The target is a DNA-binding helix-turn-helix protein from Oscillospiraceae, or possibly one domain of it, and the binder is a 119-residue nanobody.

Target sequence: MGTEKSTLAIEIGRRIAERRKQLGLTQAQAAEKAGLTQQFFASVETGAKNIRAESIIKVSRALNISADFLLTGIVTDLDRHQVMKMLEPLDERQFLEIQNIIRDILKFGGCPPEI

Starting nanobody: EVQLLESGGGLVQPGGSLRLSCAASGRGLSLFSFAWFRQAPGKERELVSEIRPGGFIFYADSVKGRFTISRDNSKNTLYLQMNSLKPEDTAVYYCNAQRVLAFAVESYWGQGTLVTVSS

The site includes the target's helical residues Arg19, Gln22, Leu23, Glu32, Lys33 and Phe69, and its loop residues Leu25, Asn64 and Val75. At the start, the nanobody's framework and CDR2 lie mainly against Leu25, Glu32 and Lys33, while CDR3 reaches from Arg19 and Leu23 across to Phe69 and Val75. Residues are numbered sequentially along each chain, not by an antibody scheme. All structures and binding effects here are presumably reasonable guesses from a structure prediction model, and none has been measured.

The first variant, Ala102Asp in CDR3, is predicted to bind more tightly than the start. Alanine offers only a backbone hydrogen bond to target Arg19. Aspartate keeps it, hydrogen bonds to target Ser66, and lies against Ile65, Phe69 and Asp79. The new polar bonds probably outweigh the nearby negative charge of Asp79. This becomes the best design so far.

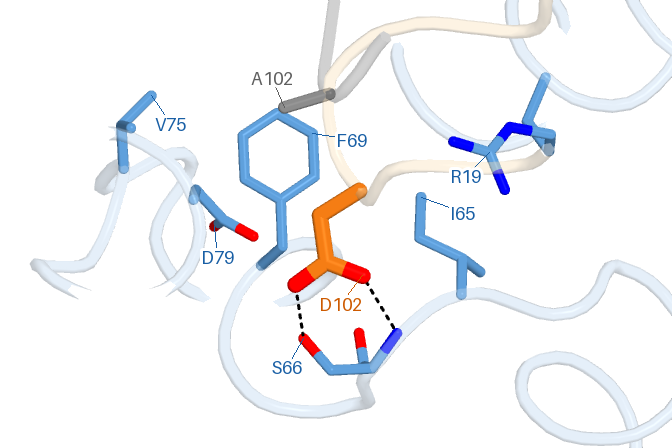
Ala102Asp near target Arg19, Ser66, Phe69 and Asp79, with the old side chain in gray, the new one in orange and target residues in blue. Dashes in these pictures mark polar contacts in a single prediction; the discussion ignores those that don't recur across predictions.

Arg27Pro, in CDR1, is about level by the score. Arginine only grazes target Pro89 and proline makes no lasting contact, so there seems little to lose here. The mutation is not kept.

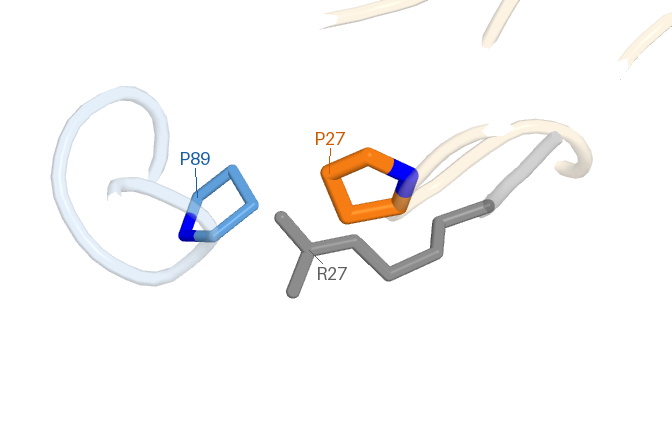
Arg27Pro beside target Pro89.

Arg27Trp with Arg52Asn greatly underperforms in silico, and the complex can no longer be placed reliably. Binder Arg27 is peripheral, but Arg52 in CDR2 hydrogen bonds to the backbone of target Arg61 and Ala62 and rests on Asn64. Asparagine may be too short to do the same, though the pair does not isolate that effect.

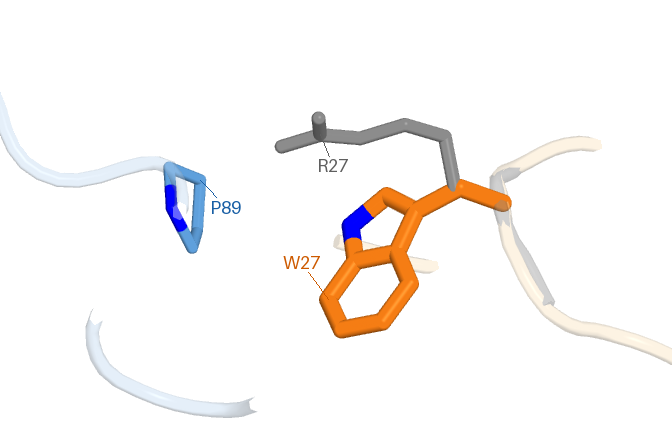
Arg27Trp near target Pro89, with the variant laid onto the earlier design's pose.

Phe58Asp in CDR2 with Gln98Met in CDR3 is predicted to bind far more weakly, with no dependable binding mode. Aspartate removes a ring that lies against target Lys33, and methionine cannot supply glutamine's hydrogen bond to the backbone of target Leu23. Either loss could be responsible.

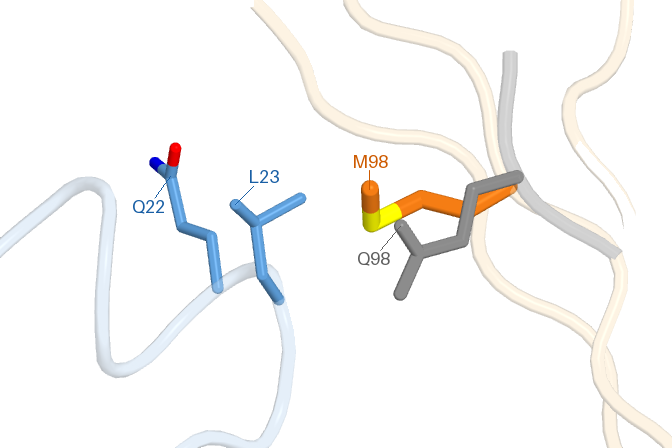
Gln98Met near target Gln22 and Leu23, with the variant superposed on the earlier pose.

Arg52Asn with Phe103Leu is far inferior by the score, and its placement is also uncertain. Besides giving up the arginine, it shrinks a CDR3 side chain that covers target Phe69, Val75, Asp79 and Val83. Both variants carrying Arg52Asn fare badly, which casts suspicion on that mutation without clearing its partners.

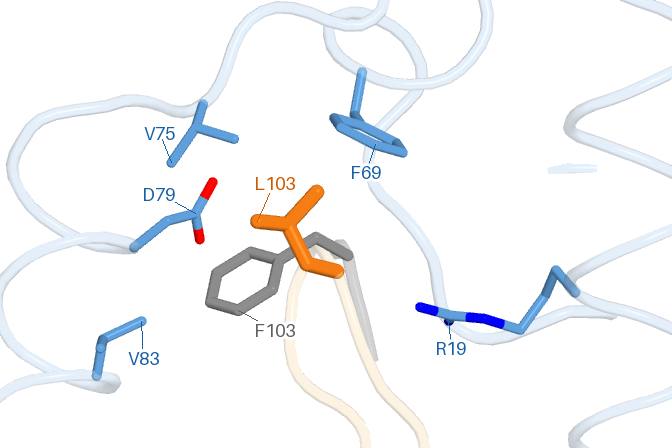
Phe103Leu near target Phe69, Val75, Asp79 and Val83, with the variant laid onto the earlier pose.

Asp102Phe is predicted to bind much more weakly, and no trustworthy complex emerges. The ring cannot reproduce aspartate's side-chain hydrogen bonding to target Ser66. Since alanine is accommodated here, bulk is probably a problem as well.

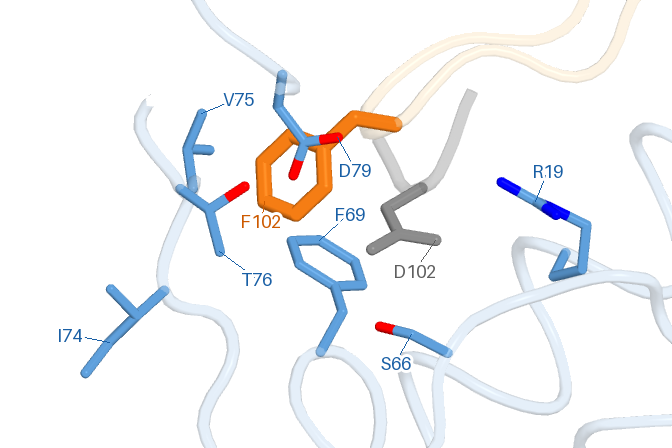
Asp102Phe among target Arg19, Ser66, Phe69 and Asp79, with the variant superposed on the earlier pose.

Val105Ile, in CDR3, underperforms in silico. Both side chains sit against target Arg19, Gln22 and Leu23, so the contacts do not explain the drop. Valine stays.

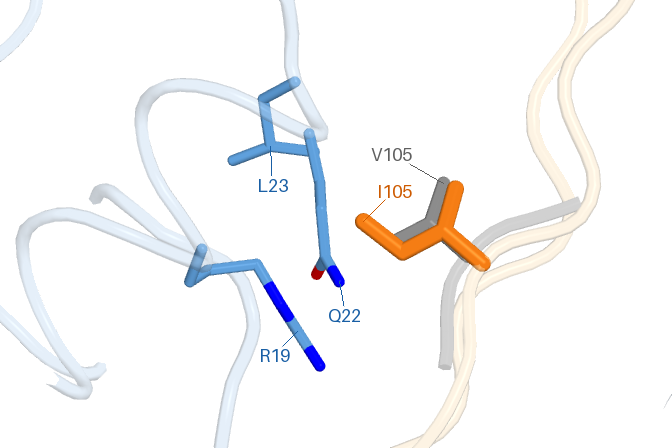
Val105Ile against target Arg19, Gln22 and Leu23, with the old binder laid onto the new pose.

Phe103Lys with Ala104Tyr, both in CDR3, is superior by the score. Lysine still lies on target Phe69 and Val75, as its long hydrocarbon stem allows, and gains a backbone hydrogen bond to Gln22 while leaving Asp79 and Val83. Alanine at 104 hardly reaches target Arg19 and Gln22, whereas tyrosine settles against His81 and Gln82. Binder Asp102 also shifts, trading contacts with target Ile65 and Ser66 for Val75 and the Thr76 backbone. The gain cannot be divided between the mutations, and both are carried forward.

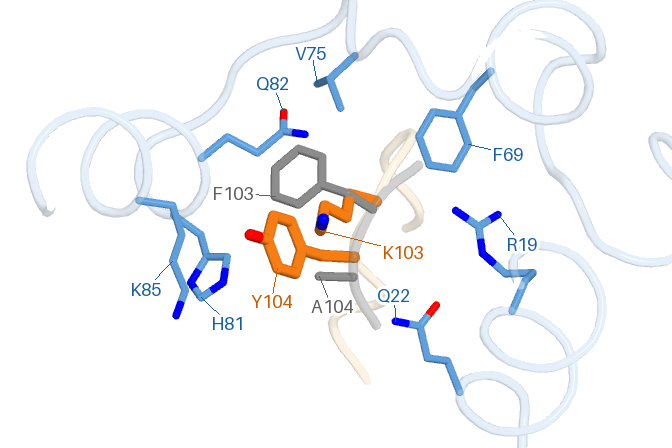
Phe103Lys and Ala104Tyr with target Gln22, Phe69, Val75, His81 and Gln82.

Asp102Glu is predicted to bind more weakly than this design. Aspartate here hydrogen bonds with target Thr76 and Asp77, and glutamate loses those bonds while keeping the ones to Arg19 and Ser66. Neighboring binder Leu101 also loses its hold on target Arg19 and Asp77. With the charge unchanged, the extra length probably spoils the fit against the target loop.

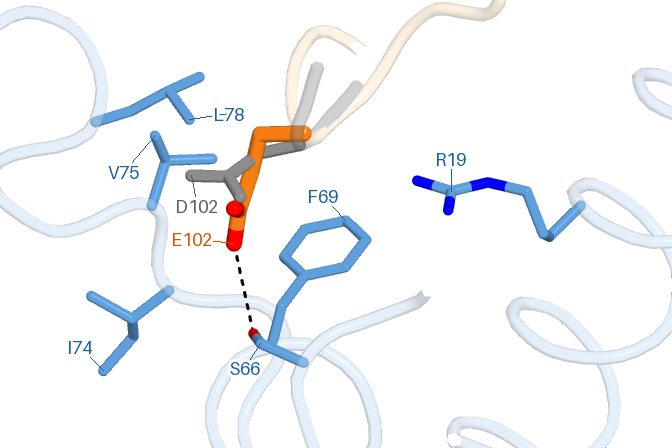
Asp102Glu near target Arg19, Ser66, Phe69, Val75 and Leu78, with the old binder laid onto the new pose.

Leu101Phe with Glu106Asp, again in CDR3, outperforms the best design so far in silico. Leucine touches target Asp77 and Asp79, while the broader phenylalanine spans Asp77, Arg80, His81 and Met84 and keeps the backbone bond to Arg19. Glutamate at 106 has no stable partner, but aspartate hydrogen bonds to target His81 and forms a salt bridge with Lys85, despite nearby Glu88. Binder Glu1 now bonds to the backbone of target Glu88, and binder Arg27 reaches Leu90 and Phe95. The wider grip on this helical region plausibly explains the gain, and both mutations are kept.

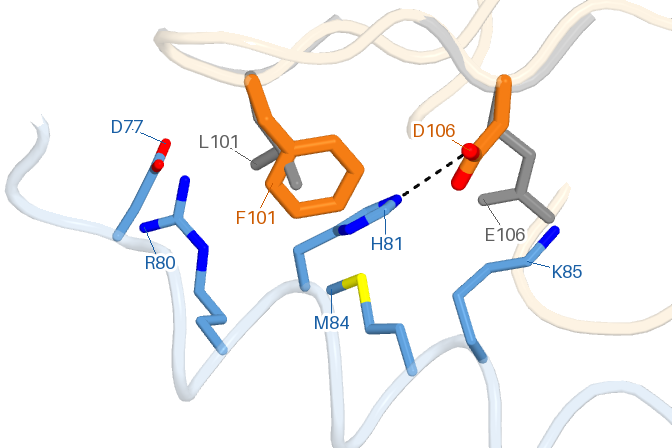
Leu101Phe and Glu106Asp with target Asp77, Arg80, His81, Met84 and Lys85, the old binder superposed on the new pose.

Arg52Tyr with Tyr108Lys is inferior by the score. Tyrosine at 52 replaces a like-charge encounter with target Lys33 by a hydrogen bond and still bonds to the Arg61 backbone, but it loses Ala62 and Asn64. At 108 in CDR3, lysine exchanges tyrosine's packing and hydrogen bond with target Glu88 for a salt bridge, and comes close to positive Lys85. Apparently these new pairings do not repay what is given up.

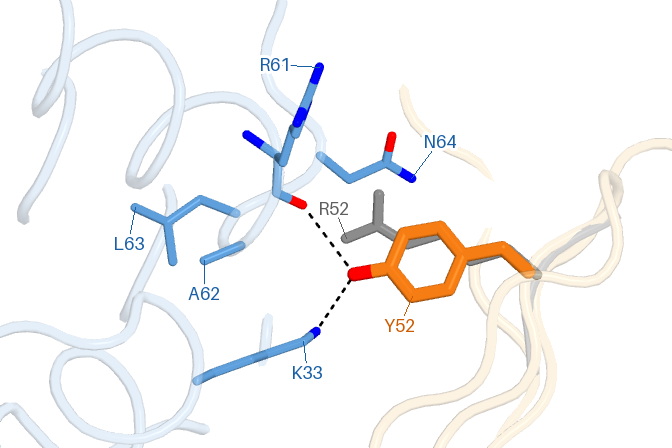
Arg52Tyr among target Lys33, Arg61, Ala62 and Asn64.

Arg27Trp with Val100Ile is predicted to bind about as tightly as the best design so far. Tryptophan gives up arginine's salt bridge to target Glu92, keeps contact with Leu90 and Phe95, and adds Met84 and Leu87. Isoleucine in CDR3 rests on target Asn64 just as valine does. A charged contact seems to be traded evenly for nonpolar ones, and neither mutation is adopted.

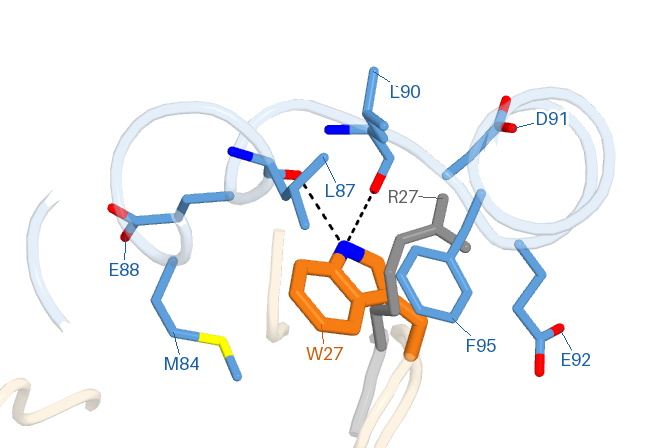
Arg27Trp near target Met84, Leu87, Leu90, Glu92 and Phe95.

Phe101Val is predicted to bind far more weakly. Valine still touches target Asp77 and His81 but loses Arg80, Met84 and the backbone bond to Arg19. Next door, binder Asp102 loses its packing on target Phe69 and a hydrogen bond to Thr76. A large side chain at 101 thus appears both to cover the helix and to position the loop.

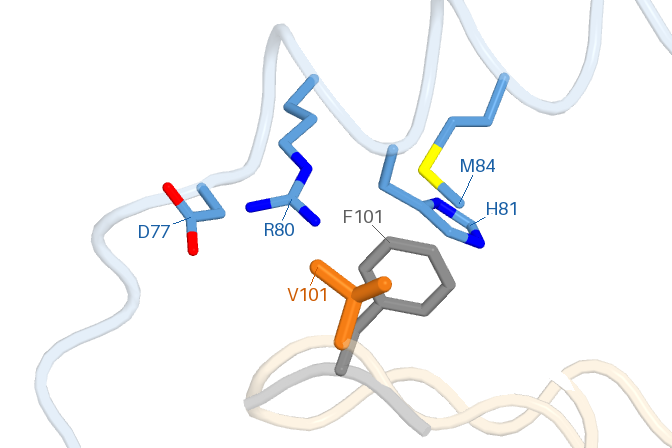
Phe101Val against target Asp77, Arg80, His81 and Met84.

Phe58Leu with Phe101Leu underperforms severely in silico and has no reliable placement. It removes one ring from target Lys33 and another from the surface around His81 and Met84. Earlier designs form a complex with Leu101, so the change at 58 may well contribute, but it is not tested alone.

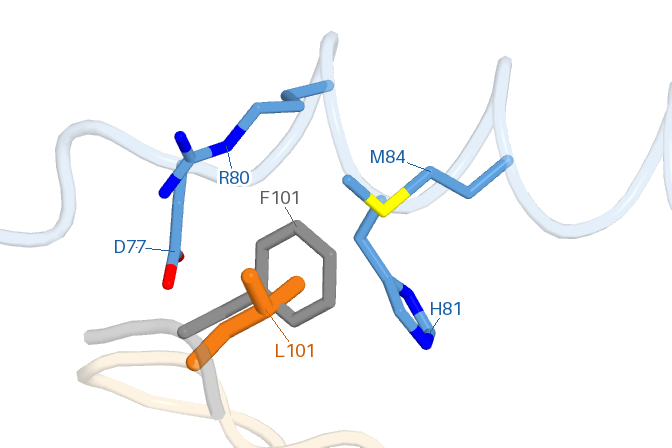
Phe101Leu near target Asp77, Arg80, His81 and Met84.

Tyr104Leu is inferior by the score. Tyrosine now lies against target Leu78 and His81, whereas leucine merely brushes Arg19 and Gln22, much as the original alanine did. Binder Glu1 and Arg27 also lose their contacts with target Glu88, Leu90 and Phe95. The ring probably helps hold that part of the target against the nanobody.

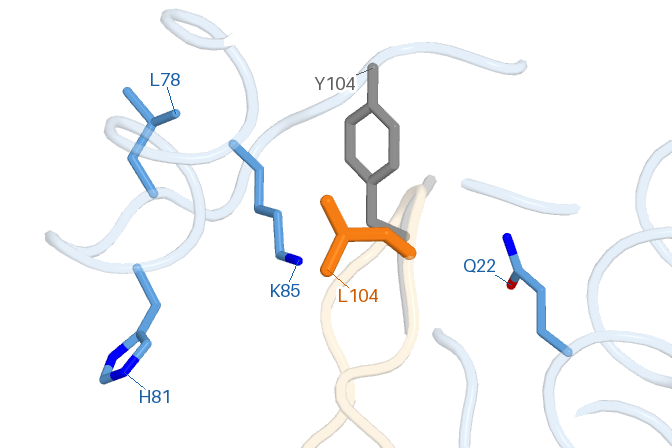
Tyr104Leu with target Gln22, Leu78, His81 and Lys85.

Leu31Ile in CDR1 with Arg52Trp is predicted to bind much more weakly. Position 31 loses only a faint touch on target Met84. Tryptophan at 52 leans on target Arg61 but lacks arginine's backbone hydrogen bonds and its contact with Asn64, and binder Asp106 loses its bond to target His81. The change at 52 is the likelier cause, since it disturbs more of the interface.

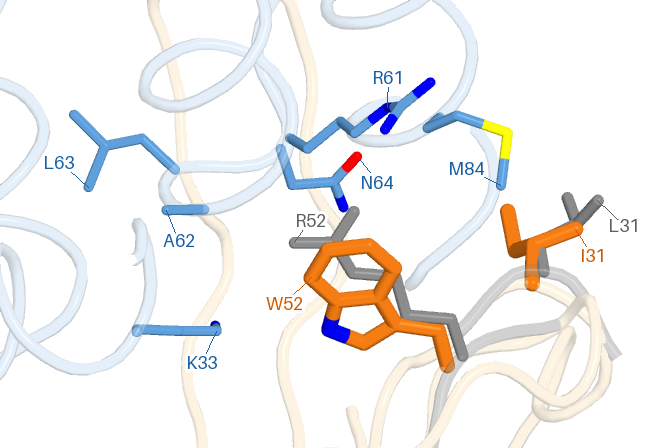
Arg52Trp and Leu31Ile with target Lys33, Arg61, Ala62, Asn64 and Met84.

Val100Ile alone performs about the same in silico. Either side chain sits on target Asn64, and the added carbon finds no new partner. This suggests that Arg27Trp was also roughly neutral when the two were paired. Valine is retained.

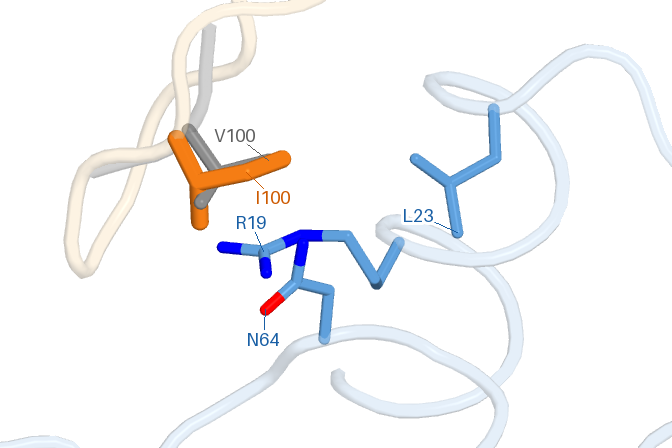
Val100Ile near target Arg19, Leu23 and Asn64.

Arg27Lys with Tyr104Leu is predicted to bind more weakly. Lysine keeps the charge but none of arginine's contacts with target Leu90, Glu92 and Phe95, and leucine again fails to reach Leu78 and His81. Because Tyr104Leu alone is unfavorable and already loosens position 27, the lysine cannot be assigned a cost of its own.

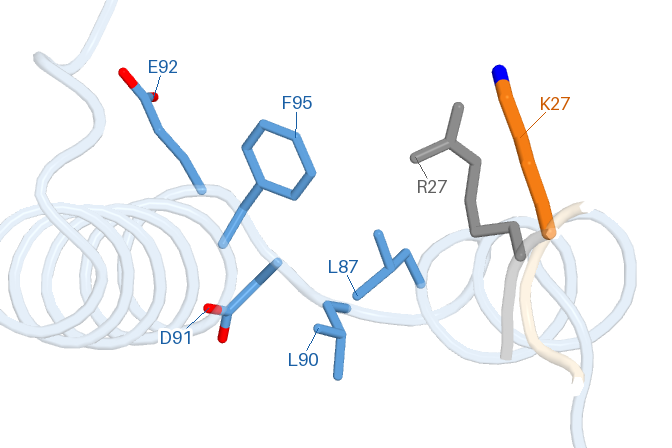
Arg27Lys near target Leu90, Glu92 and Phe95.

The best design overall carries Leu101Phe, Ala102Asp, Phe103Lys, Ala104Tyr and Glu106Asp, all in CDR3. It is far superior to the start by the score, and its interface is modelled with confidence.

Final nanobody: EVQLLESGGGLVQPGGSLRLSCAASGRGLSLFSFAWFRQAPGKERELVSEIRPGGFIFYADSVKGRFTISRDNSKNTLYLQMNSLKPEDTAVYYCNAQRVFDKYVDSYWGQGTLVTVSS

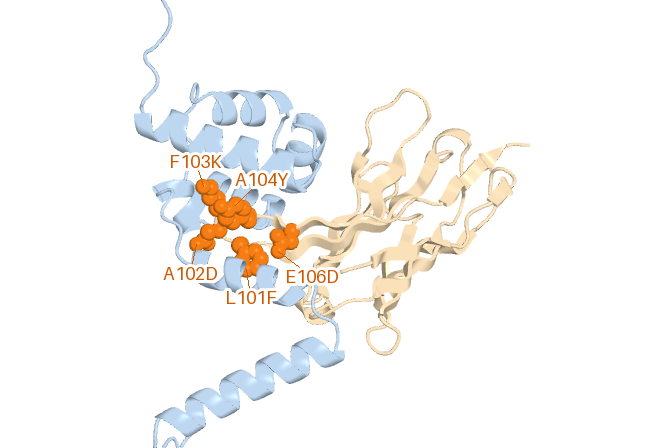
The whole final complex, with the target in pale blue, the binder in pale orange and the side chains that differ from the start as orange spheres.

For this target, the predictions favor a CDR3 that bonds through its backbone to Arg19 and Gln22 while covering the helix around His81. That means aromatic rings at binder positions 101 and 104, and a short aspartate at 102 to hydrogen bond with the target loop at Thr76 and Asp77. Lysine at 103, over target Phe69 and Val75, and aspartate at 106, facing His81 and Lys85, also belong to the favored design, although each arrives with a partner mutation. Valine is preferred at 105.

The predictions also favor keeping binder Arg52 against the backbone of target Arg61 and Ala62, Phe58 on Lys33, Gln98 at Leu23 and Tyr108 on Glu88, with the caution that these are only ever changed in pairs. Position 27 tolerates quite different side chains, and 100 accepts valine or isoleucine. The changes to avoid are smaller aliphatic residues at 101 or 104, a longer or bulkier residue at 102, and exchanging established packing and backbone hydrogen bonds for an attractive-looking charge pair.